The binder covered a surface where a helix meets a set of strands and loops on an ArsR family transcriptional regulator from Phenylobacterium. The helix offered a mixture of charged, polar and nonpolar side chains, while the strands and loops presented a patch of leucine and valine beside a histidine.

Target sequence: MQQILSDERRLAILRCLWKSPGHCANEEVLGKYLRQVALYGGCDATRSALDHLDRVGAVHTRMHLSLMVAELTRRGADAAEGCTELEGVPKVGADCPY

Starting design, a 90-residue minibinder: SPPAELERALDEARELADQLRTVEELLDAVADSADDLADRFDDAEIVKIIFAMADRFVENQELGDGAIDVYNQVYWRMARTVDEKRAANQ

A model of the two together, with the target as the first chain:
Amino acid sequence: MQQILSDERRLAILRCLWKSPGHCANEEVLGKYLRQVALYGGCDATRSALDHLDRVGAVHTRMHLSLMVAELTRRGADAAEGCTELEGVPKVGADCPY
Amino acid sequence: SPPAELERALDEARELADQLRTVEELLDAVADSADDLADRFDDAEIVKIIFAMADRFVENQELGDGAIDVYNQVYWRMARTVDEKRAANQ
Repeated sequence: MQQILSDERRLAILRCLWKSPGHCANEEVLGKYLRQVALYGGCDATRSALDHLDRVGAVHTRMHLSLMVAELTRRGADAAEGCTELEGVPKVGADCPY
Repeated sequence: SPPAELERALDEARELADQLRTVEELLDAVADSADDLADRFDDAEIVKIIFAMADRFVENQELGDGAIDVYNQVYWRMARTVDEKRAANQ
């Protein structure tokens, strides 16, 4: 249900950050990525996912130019690679489309 | 800024993007535009205008999945330029 979509959105965000140079992106860029993978739930859903990822130590968030910017931590990178599991983040599977 | 000024800036950004052929050209245009825009628009408006340029470039080049890296680079070039401009004006 909504929890499944929320969990997948969090994983997709980690995967996007992991693929990005510098492991960093703002909420608009992440929103564009989420649309590409059909997981976009609006601006509030993007911020909610980033807040969760910050809370579990997967990203650091800050505000810059009125946008939330997320930077992947080492823990977040490990989760994006499938090397660790985080609360509320699905494990990376072989079929992960992100 | 007045609504008409924002709409003209959006149109101008898209027209400029039609002349750009490489990511390097896009990033140079982003820096030049952001430098001018920082004196004229607030943060949210600057983001809208610069991302309108990037959106048009991405569409013109048909980048698909490769676009995310371009948007990230555009953001950082824009952000650095705006920060430097405002620091110089203090």

The binder's helices 3 and 4 lay against the target helix that carries E28, V29, K32, Y33 and Q36, and against the target patch formed by H64, L65, L67 and V69. Below, target residues are always identified as such, and all others belong to the binder. Every structure and every verdict on binding was computed, not measured.

Round 1 made the changes P2S+Q19E+R86K. P2, in a loop, and Q19, in helix 1, had no lasting contact, while R86 in helix 4 grazed target L65. Predicted recognition of the target was about equal to that of the starting design, which remained the working design. K86 kept both the positive charge and the glancing contact, and the loss of packing between W76 and target V69 had no evident net cost.

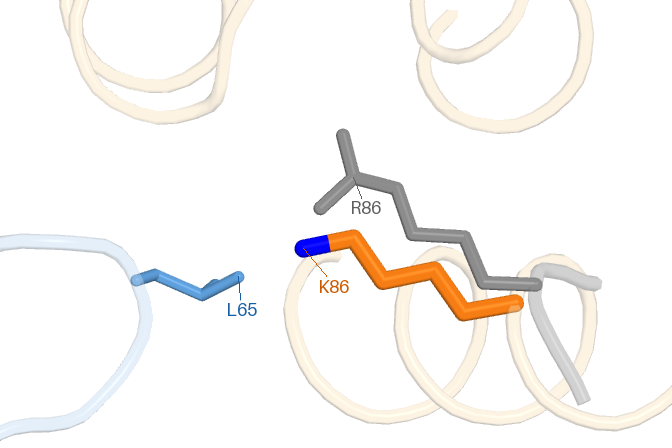
R86K beside target L65, with the old side chain in gray, the new one in orange and the target residue in blue. In every panel, a dashed line is a polar contact in that particular model; the discussion ignores those that don't recur across predictions.

Round 2 tried D36E+A67R+W76A. Of the old residues, only W76 in helix 4 made steady contact, resting on target C24 and V69. The model indicated a weaker interface, and the changes were dropped. R67 packed against target Q36 and hydrogen-bonded to it, but A76 no longer reached the target. Removing the broad indole ring probably cost more than the arginine supplied.

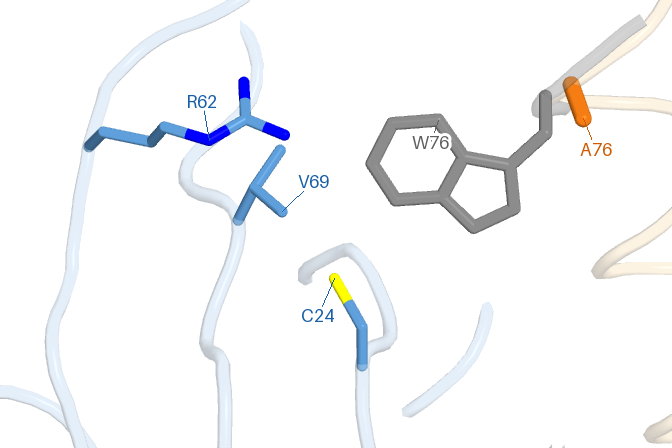
W76A with target C24, R62 and V69.

Round 3 placed D65M+N72E+D83Q along helix 4. D65 had brushed target Q36, N72 had hydrogen-bonded to target S20 and rested on target A25, and D83 had hydrogen-bonded to target H64. The substitutions greatly reduced predicted affinity and were discarded. The variant could not be placed reliably on the target, so its contacts offered no explanation. A longer, charged side chain at 72 was one possible cause.

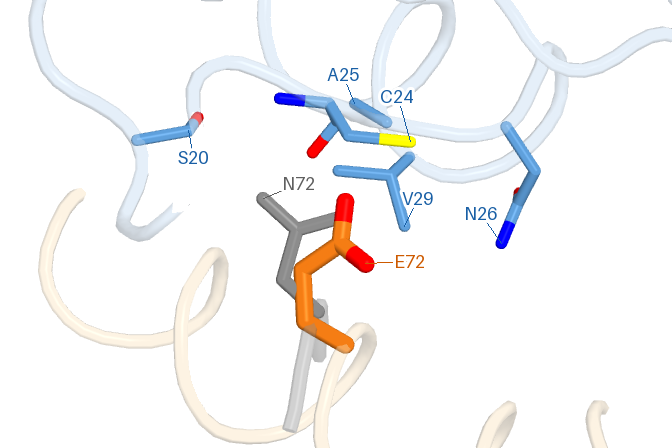
N72E with target S20, C24, A25, N26 and V29.

Round 4 introduced N72M+V82I+R86K, replacing the asparagine next to target S20 and A25 and the helix 4 residues that packed against or grazed target L65. The set was predicted to be affinity-reducing and was not kept. M72 lay against target A25 and V29 without hydrogen bonding, I82 still met target L65, and K86 made no steady contact. Elsewhere, Y75 lost its bond to the backbone of target H64 and its packing against target V69. Nonpolar contact at 72 may have been a poor exchange for the small amide.

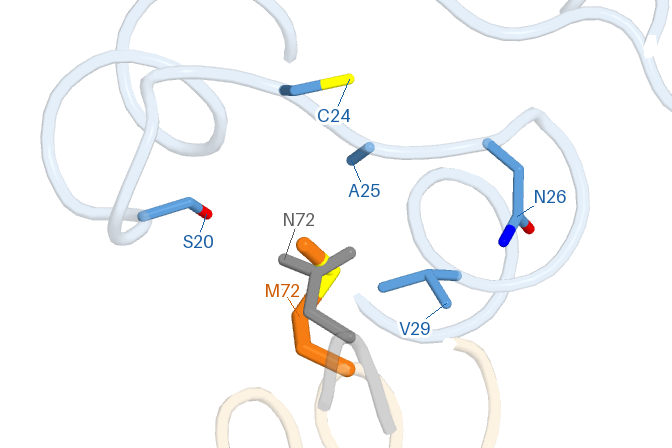
N72M with target S20, C24, A25, N26 and V29.

Round 5 combined V47A+Y71F+D83T. V47 in helix 3 had rested on target L67, Y71 in helix 4 had covered target V29 and K32, and D83 had bonded to target H64. Predicted recognition was far poorer than in the working design, which stood. No dependable binding arrangement emerged. The changes removed nonpolar bulk, a hydroxyl and a charge, respectively, and any of these losses could have mattered.

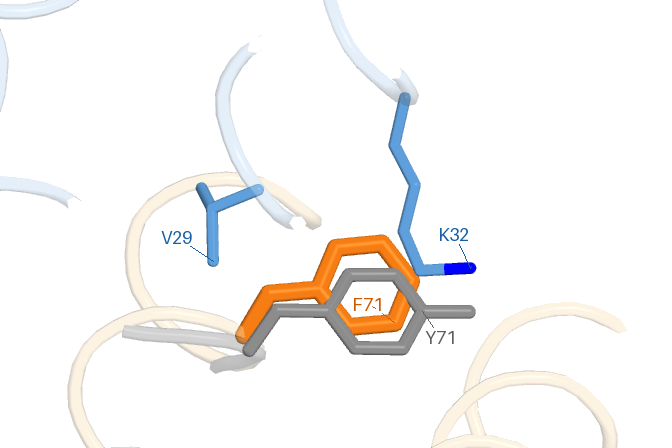
Y71F with target V29 and K32.

Round 6 tested D32E+D35S+Y75F. The helix 2 aspartates had no steady contacts. Y75 in helix 4 had packed against target N26, L67 and V69 and hydrogen-bonded to the side chain and backbone of target H64. The model indicated a much stronger interface, and this variant became the working design.

F75 kept the packing without the hydrogen bonds, and A79 came to rest on target H64. A buried hydroxyl must give up its bonds to water, so this largely nonpolar patch may have preferred a plain phenyl ring. Y75F was the likeliest contributor, although it was not tested apart from the helix 2 changes.

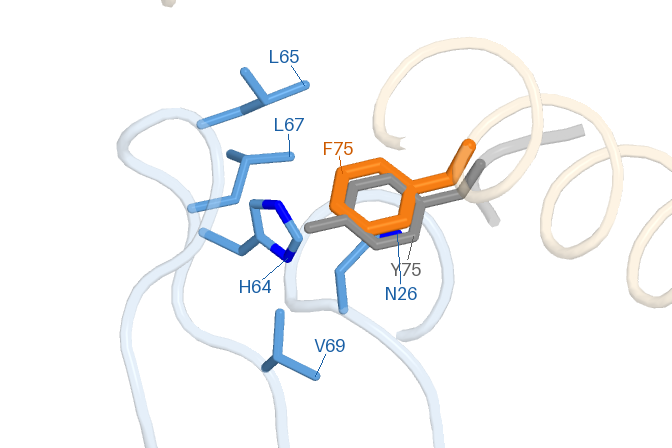
Y75F with target N26, H64, L65, L67 and V69.

Round 7 applied D69P+F75Y+D83E. D69 had grazed target P21, F75 had sat against target N26, L67 and V69, and D83 had bonded to target H64. The substitutions reduced predicted affinity and were set aside. Y75 and E83 both hydrogen-bonded to target H64, but M78 and V82 lost their packing against target L65, as did A79 against target H64. The restored hydroxyl may have disturbed the fit, and proline, which lacks a backbone hydrogen-bond donor, may have strained helix 4.

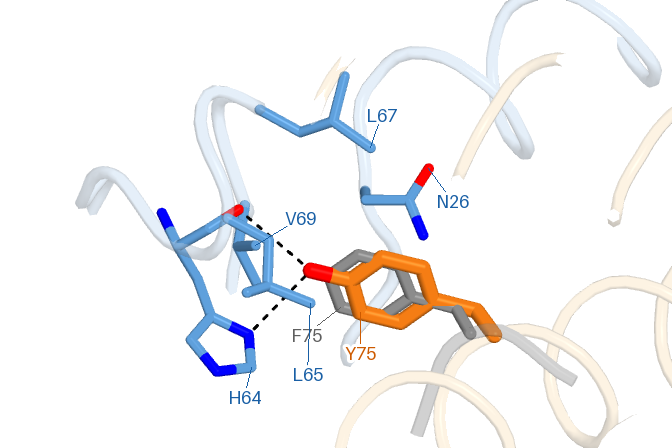
F75Y with target N26, H64, L65, L67 and V69.

Round 8 altered helix 3 with V47K+D55Q. V47 had packed against target L67, and D55 had formed a salt bridge with target K32. The pair was predicted to be strongly affinity-reducing and was dropped. The modelled complex was too uncertain to read, but setting a charge against leucine and removing an ion pair were both plausible liabilities.

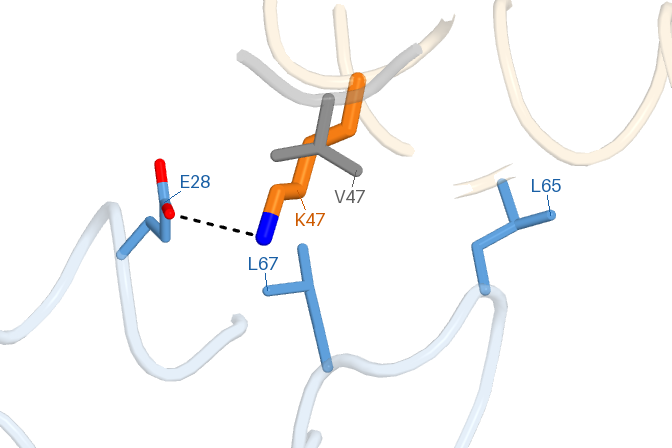
V47K with target E28, L65 and L67.

Round 9 enlarged side chains in helix 4 with Y71W+V82M. In the working design, Y71 lay against target K32 and V82 against target L65. Predicted recognition was poorer, so neither change was kept. W71 spread across target V29, K32 and Q36, and M82 retained target L65. However, I68 shifted from target K32 and Q36 to target C16, and D43 lost a hydrogen bond to target S66. The larger ring may have gained its contacts at a neighbour's expense.

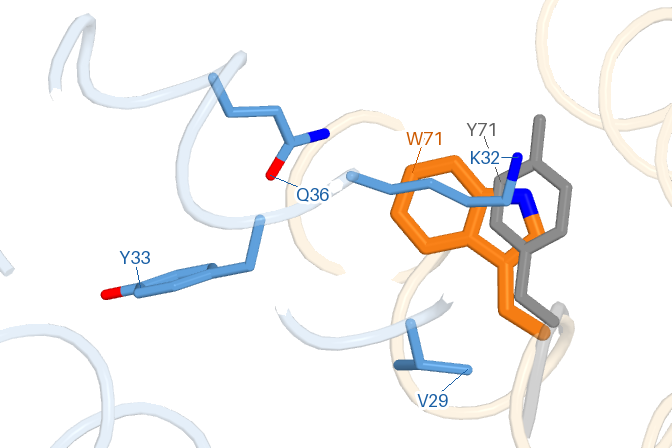
Y71W with target V29, K32, Y33 and Q36.

Round 10 made F51Y+D55M+F75L. F51 in helix 3 had covered target E28, V29 and K32, D55 had paired with target K32, and F75 had met target N26, L67 and V69. The model indicated a much weaker interface, and the working design stood. Without a trustworthy placement, the effects of an added hydroxyl, a lost charge and a lost ring could not be separated.

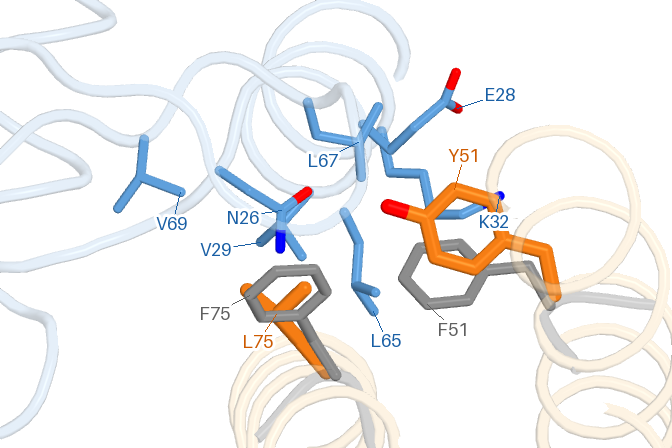
F51Y and F75L, laid onto the earlier design's pose, with target N26, E28, V29, K32, L65, L67 and V69.

Round 11 tried D43N+F51N+F75L. D43 in helix 3 had touched target L65 and hydrogen-bonded to target S66, while F51 covered the target helix and F75 the nonpolar patch. The substitutions sharply reduced predicted affinity and were discarded. The variant had no well-defined position on the target, perhaps because removing both rings left too little surface to pack against either region.

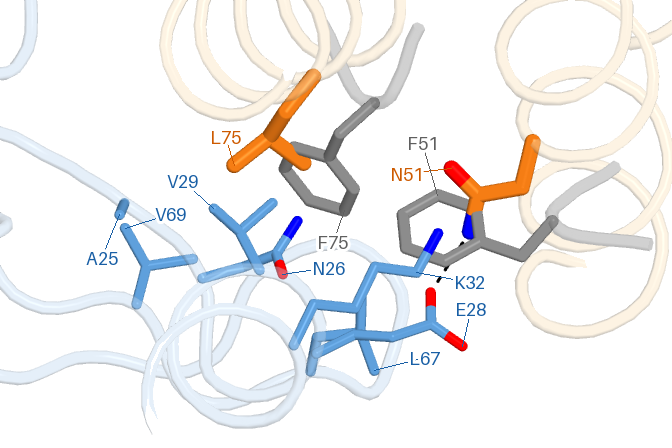
F75L and F51N with target A25, N26, E28, V29, K32, L67 and V69.

Round 12 introduced I68Q+Y71D+D83L in helix 4. I68 had rested on target K32, Y33 and Q36, and Y71 on target K32, while D83 had bonded to target H64. The prediction classed the set as strongly affinity-reducing, and it was not kept. No reliable contacts could be assigned. The likely difficulty was that packing residues had become much more polar while a hydrogen-bonding residue had become nonpolar.

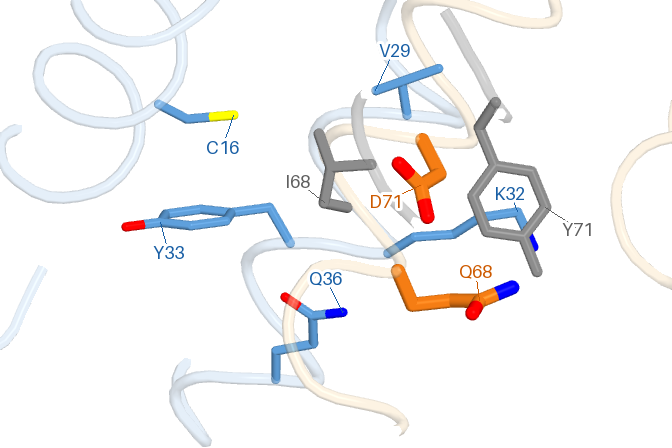
I68Q and Y71D, laid onto the earlier design's pose, with target C16, V29, K32, Y33 and Q36.

Round 13 combined V47K+Y71W+N72H. V47 had met target L67, Y71 had met target K32, and N72 had sat lightly among target S20, C24, A25, N26 and V29. Predicted recognition was far poorer, and the working design was retained. The binding geometry was unresolved, although V47K and Y71W had each appeared in a weaker variant already, and the same problems of charge and bulk may have recurred.

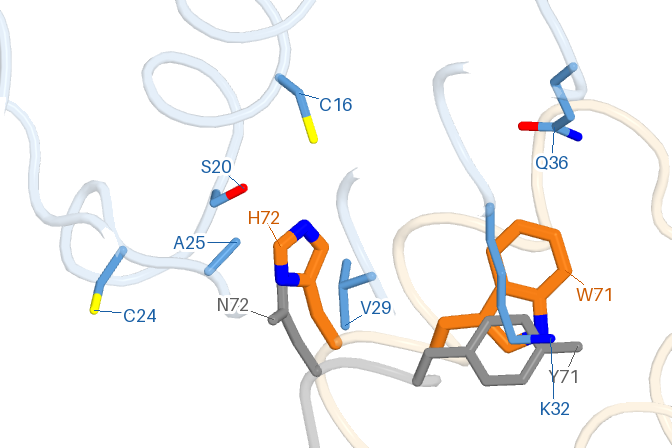
N72H and Y71W with target C16, S20, C24, A25, V29, K32 and Q36.

Round 14 tested A67S+T81V, at helix 4 positions that had made no lasting contact. The model indicated a stronger interface, and both changes entered the working design. S67 hydrogen-bonded to target Q36, while V81 stayed out of contact. N72 gained packing against target A25 and F75 against target L65, though A79 lost its packing and D43 its bond to target S66.

Serine probably helped by offering a small polar partner to the target glutamine. Arginine had reached the same partner in round 2, but alongside the removal of W76. An indirect contribution from V81 could not be excluded.

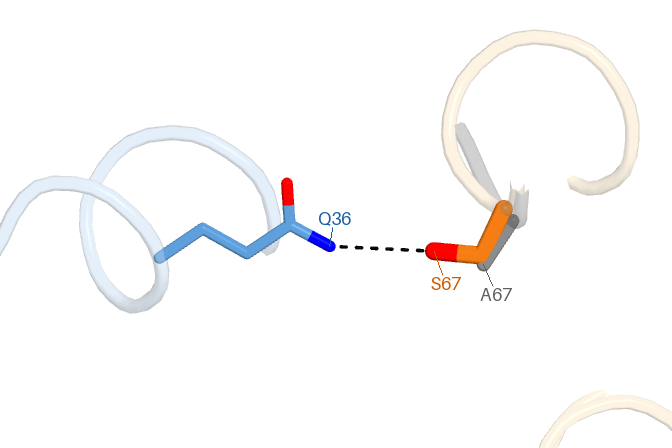
A67S with target Q36.

Round 15 applied Y71L+N72Q+F75Y. Y71 had covered target V29 and K32, N72 had touched target A25 and bonded to the backbone of target C24, and F75 had nestled among target N26, H64, L65, L67 and V69. The substitutions reduced predicted affinity and were dropped. Q72 added a bond to target S20 and packing against target V29, but L71 held only target K32. Y75 bonded to target H64 and packed only against target N26 and L67. The added hydrogen bonds apparently did not make up for the lost aromatic packing.

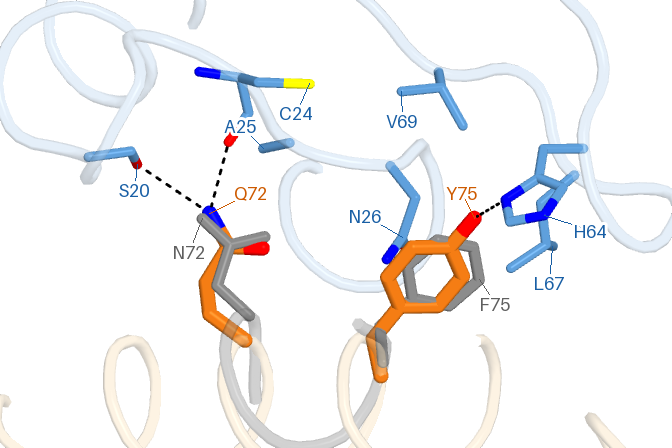
F75Y and N72Q with target S20, C24, A25, N26, H64, L67 and V69.

Round 16 made I49A+E62Q+D65H. I49 in helix 3 and E62 in the following loop had no steady contacts, and D65 had only brushed target Q36. The set was predicted to be affinity-enhancing and was carried into the working design. H65 packed against target Q36, while A49 and Q62 remained out of contact. D43 recovered its bond to target S66, and A79 its packing against target H64. The imidazole ring may have given the target glutamine a broader surface to lie on, but the other changes could also have contributed indirectly.

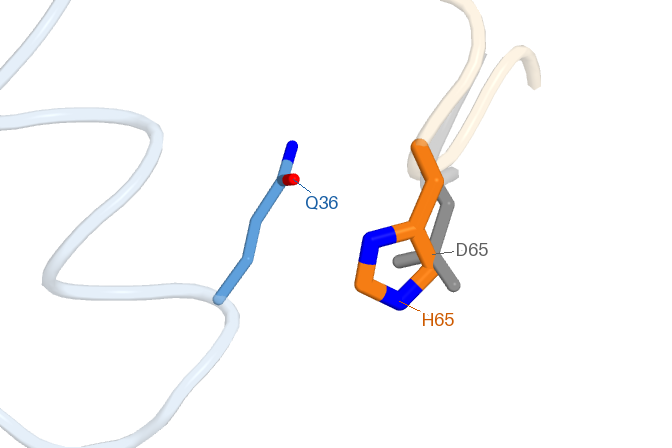
D65H with target Q36.

Round 17 tried D55W+N72Y+R86V. D55 had paired with target K32, N72 had engaged target A25 and the backbone of target C24, and R86 had grazed target L65. Predicted recognition was far poorer than in the working design, which stood. The model found no convincing placement. Large rings probably fitted badly where short polar side chains had made specific bonds.

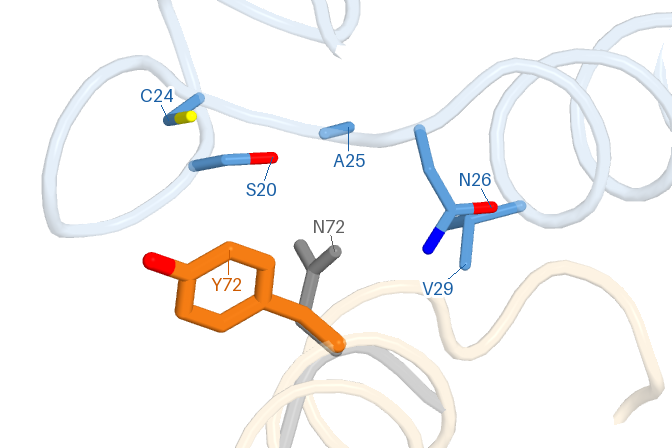
N72Y, laid onto the earlier design's pose, with target S20, C24, A25, N26 and V29.

Round 18 introduced Y71D+N72V+A79H. Y71 had rested on target V29 and K32, N72 had bonded to the backbone of target C24, and A79 in helix 4 had lain against target H64 and L65. The model indicated a much weaker interface, and the changes were discarded. The contacts were too uncertain to interpret, leaving lost packing at 71, a lost amide at 72 and crowding at 79 as possible causes.

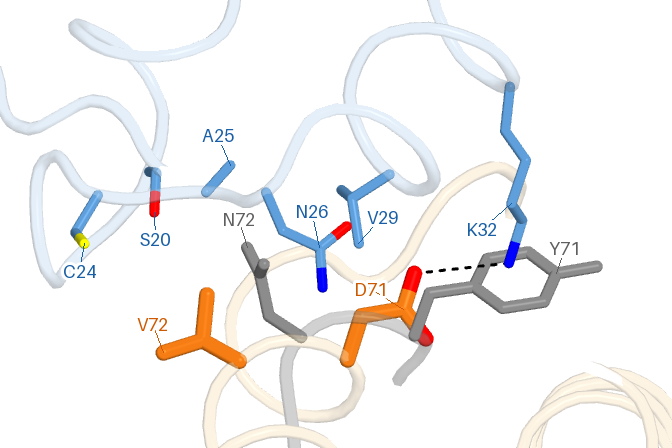
N72V and Y71D with target S20, C24, A25, N26, V29 and K32.

The best design overall came from round 16 and carried D32E+D35S+I49A+E62Q+D65H+A67S+Y75F+T81V. Its predicted binding was far better than that of the starting design, and its interface was modelled with confidence.

Final sequence: SPPAELERALDEARELADQLRTVEELLDAVAESASDLADRFDDAEIVKAIFAMADRFVENQQLGHGSIDVYNQVFWRMARVVDEKRAANQ

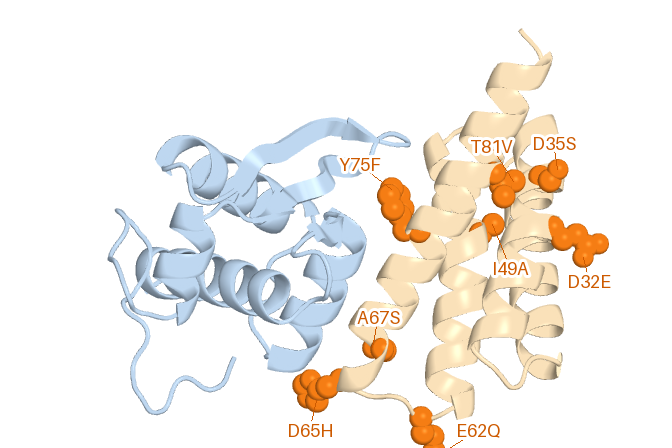
The whole final complex, with the target in pale blue, the binder in pale orange and side chains that differ from the start as orange spheres.

The predictions favored a nonpolar core presented by helices 3 and 4. Phenylalanine at 75 covered the patch around target L65, L67 and V69, supported by V47, W76, M78, a small A79 and V82. F51, I68 and Y71 covered the target helix around V29 and K32. Around this core, the favored side chains were compact and polar: D43 for target S66, D55 for target K32, N72 for the backbone of target C24, D83 for target H64, and H65 and S67 for target Q36.

The predictions disfavored variants with tyrosine or leucine at 75, alanine or lysine at 47, or alanine at 76, along with every tested replacement of F51, D55, I68, Y71, N72 or D83. Because changes always came in groups, each single-position preference remained an inference. Taken together, the predictions favored keeping the aromatic packing and the salt bridge, adding polar contacts at the rim near target Q36, and avoiding hydrogen bonds gained at the expense of the core.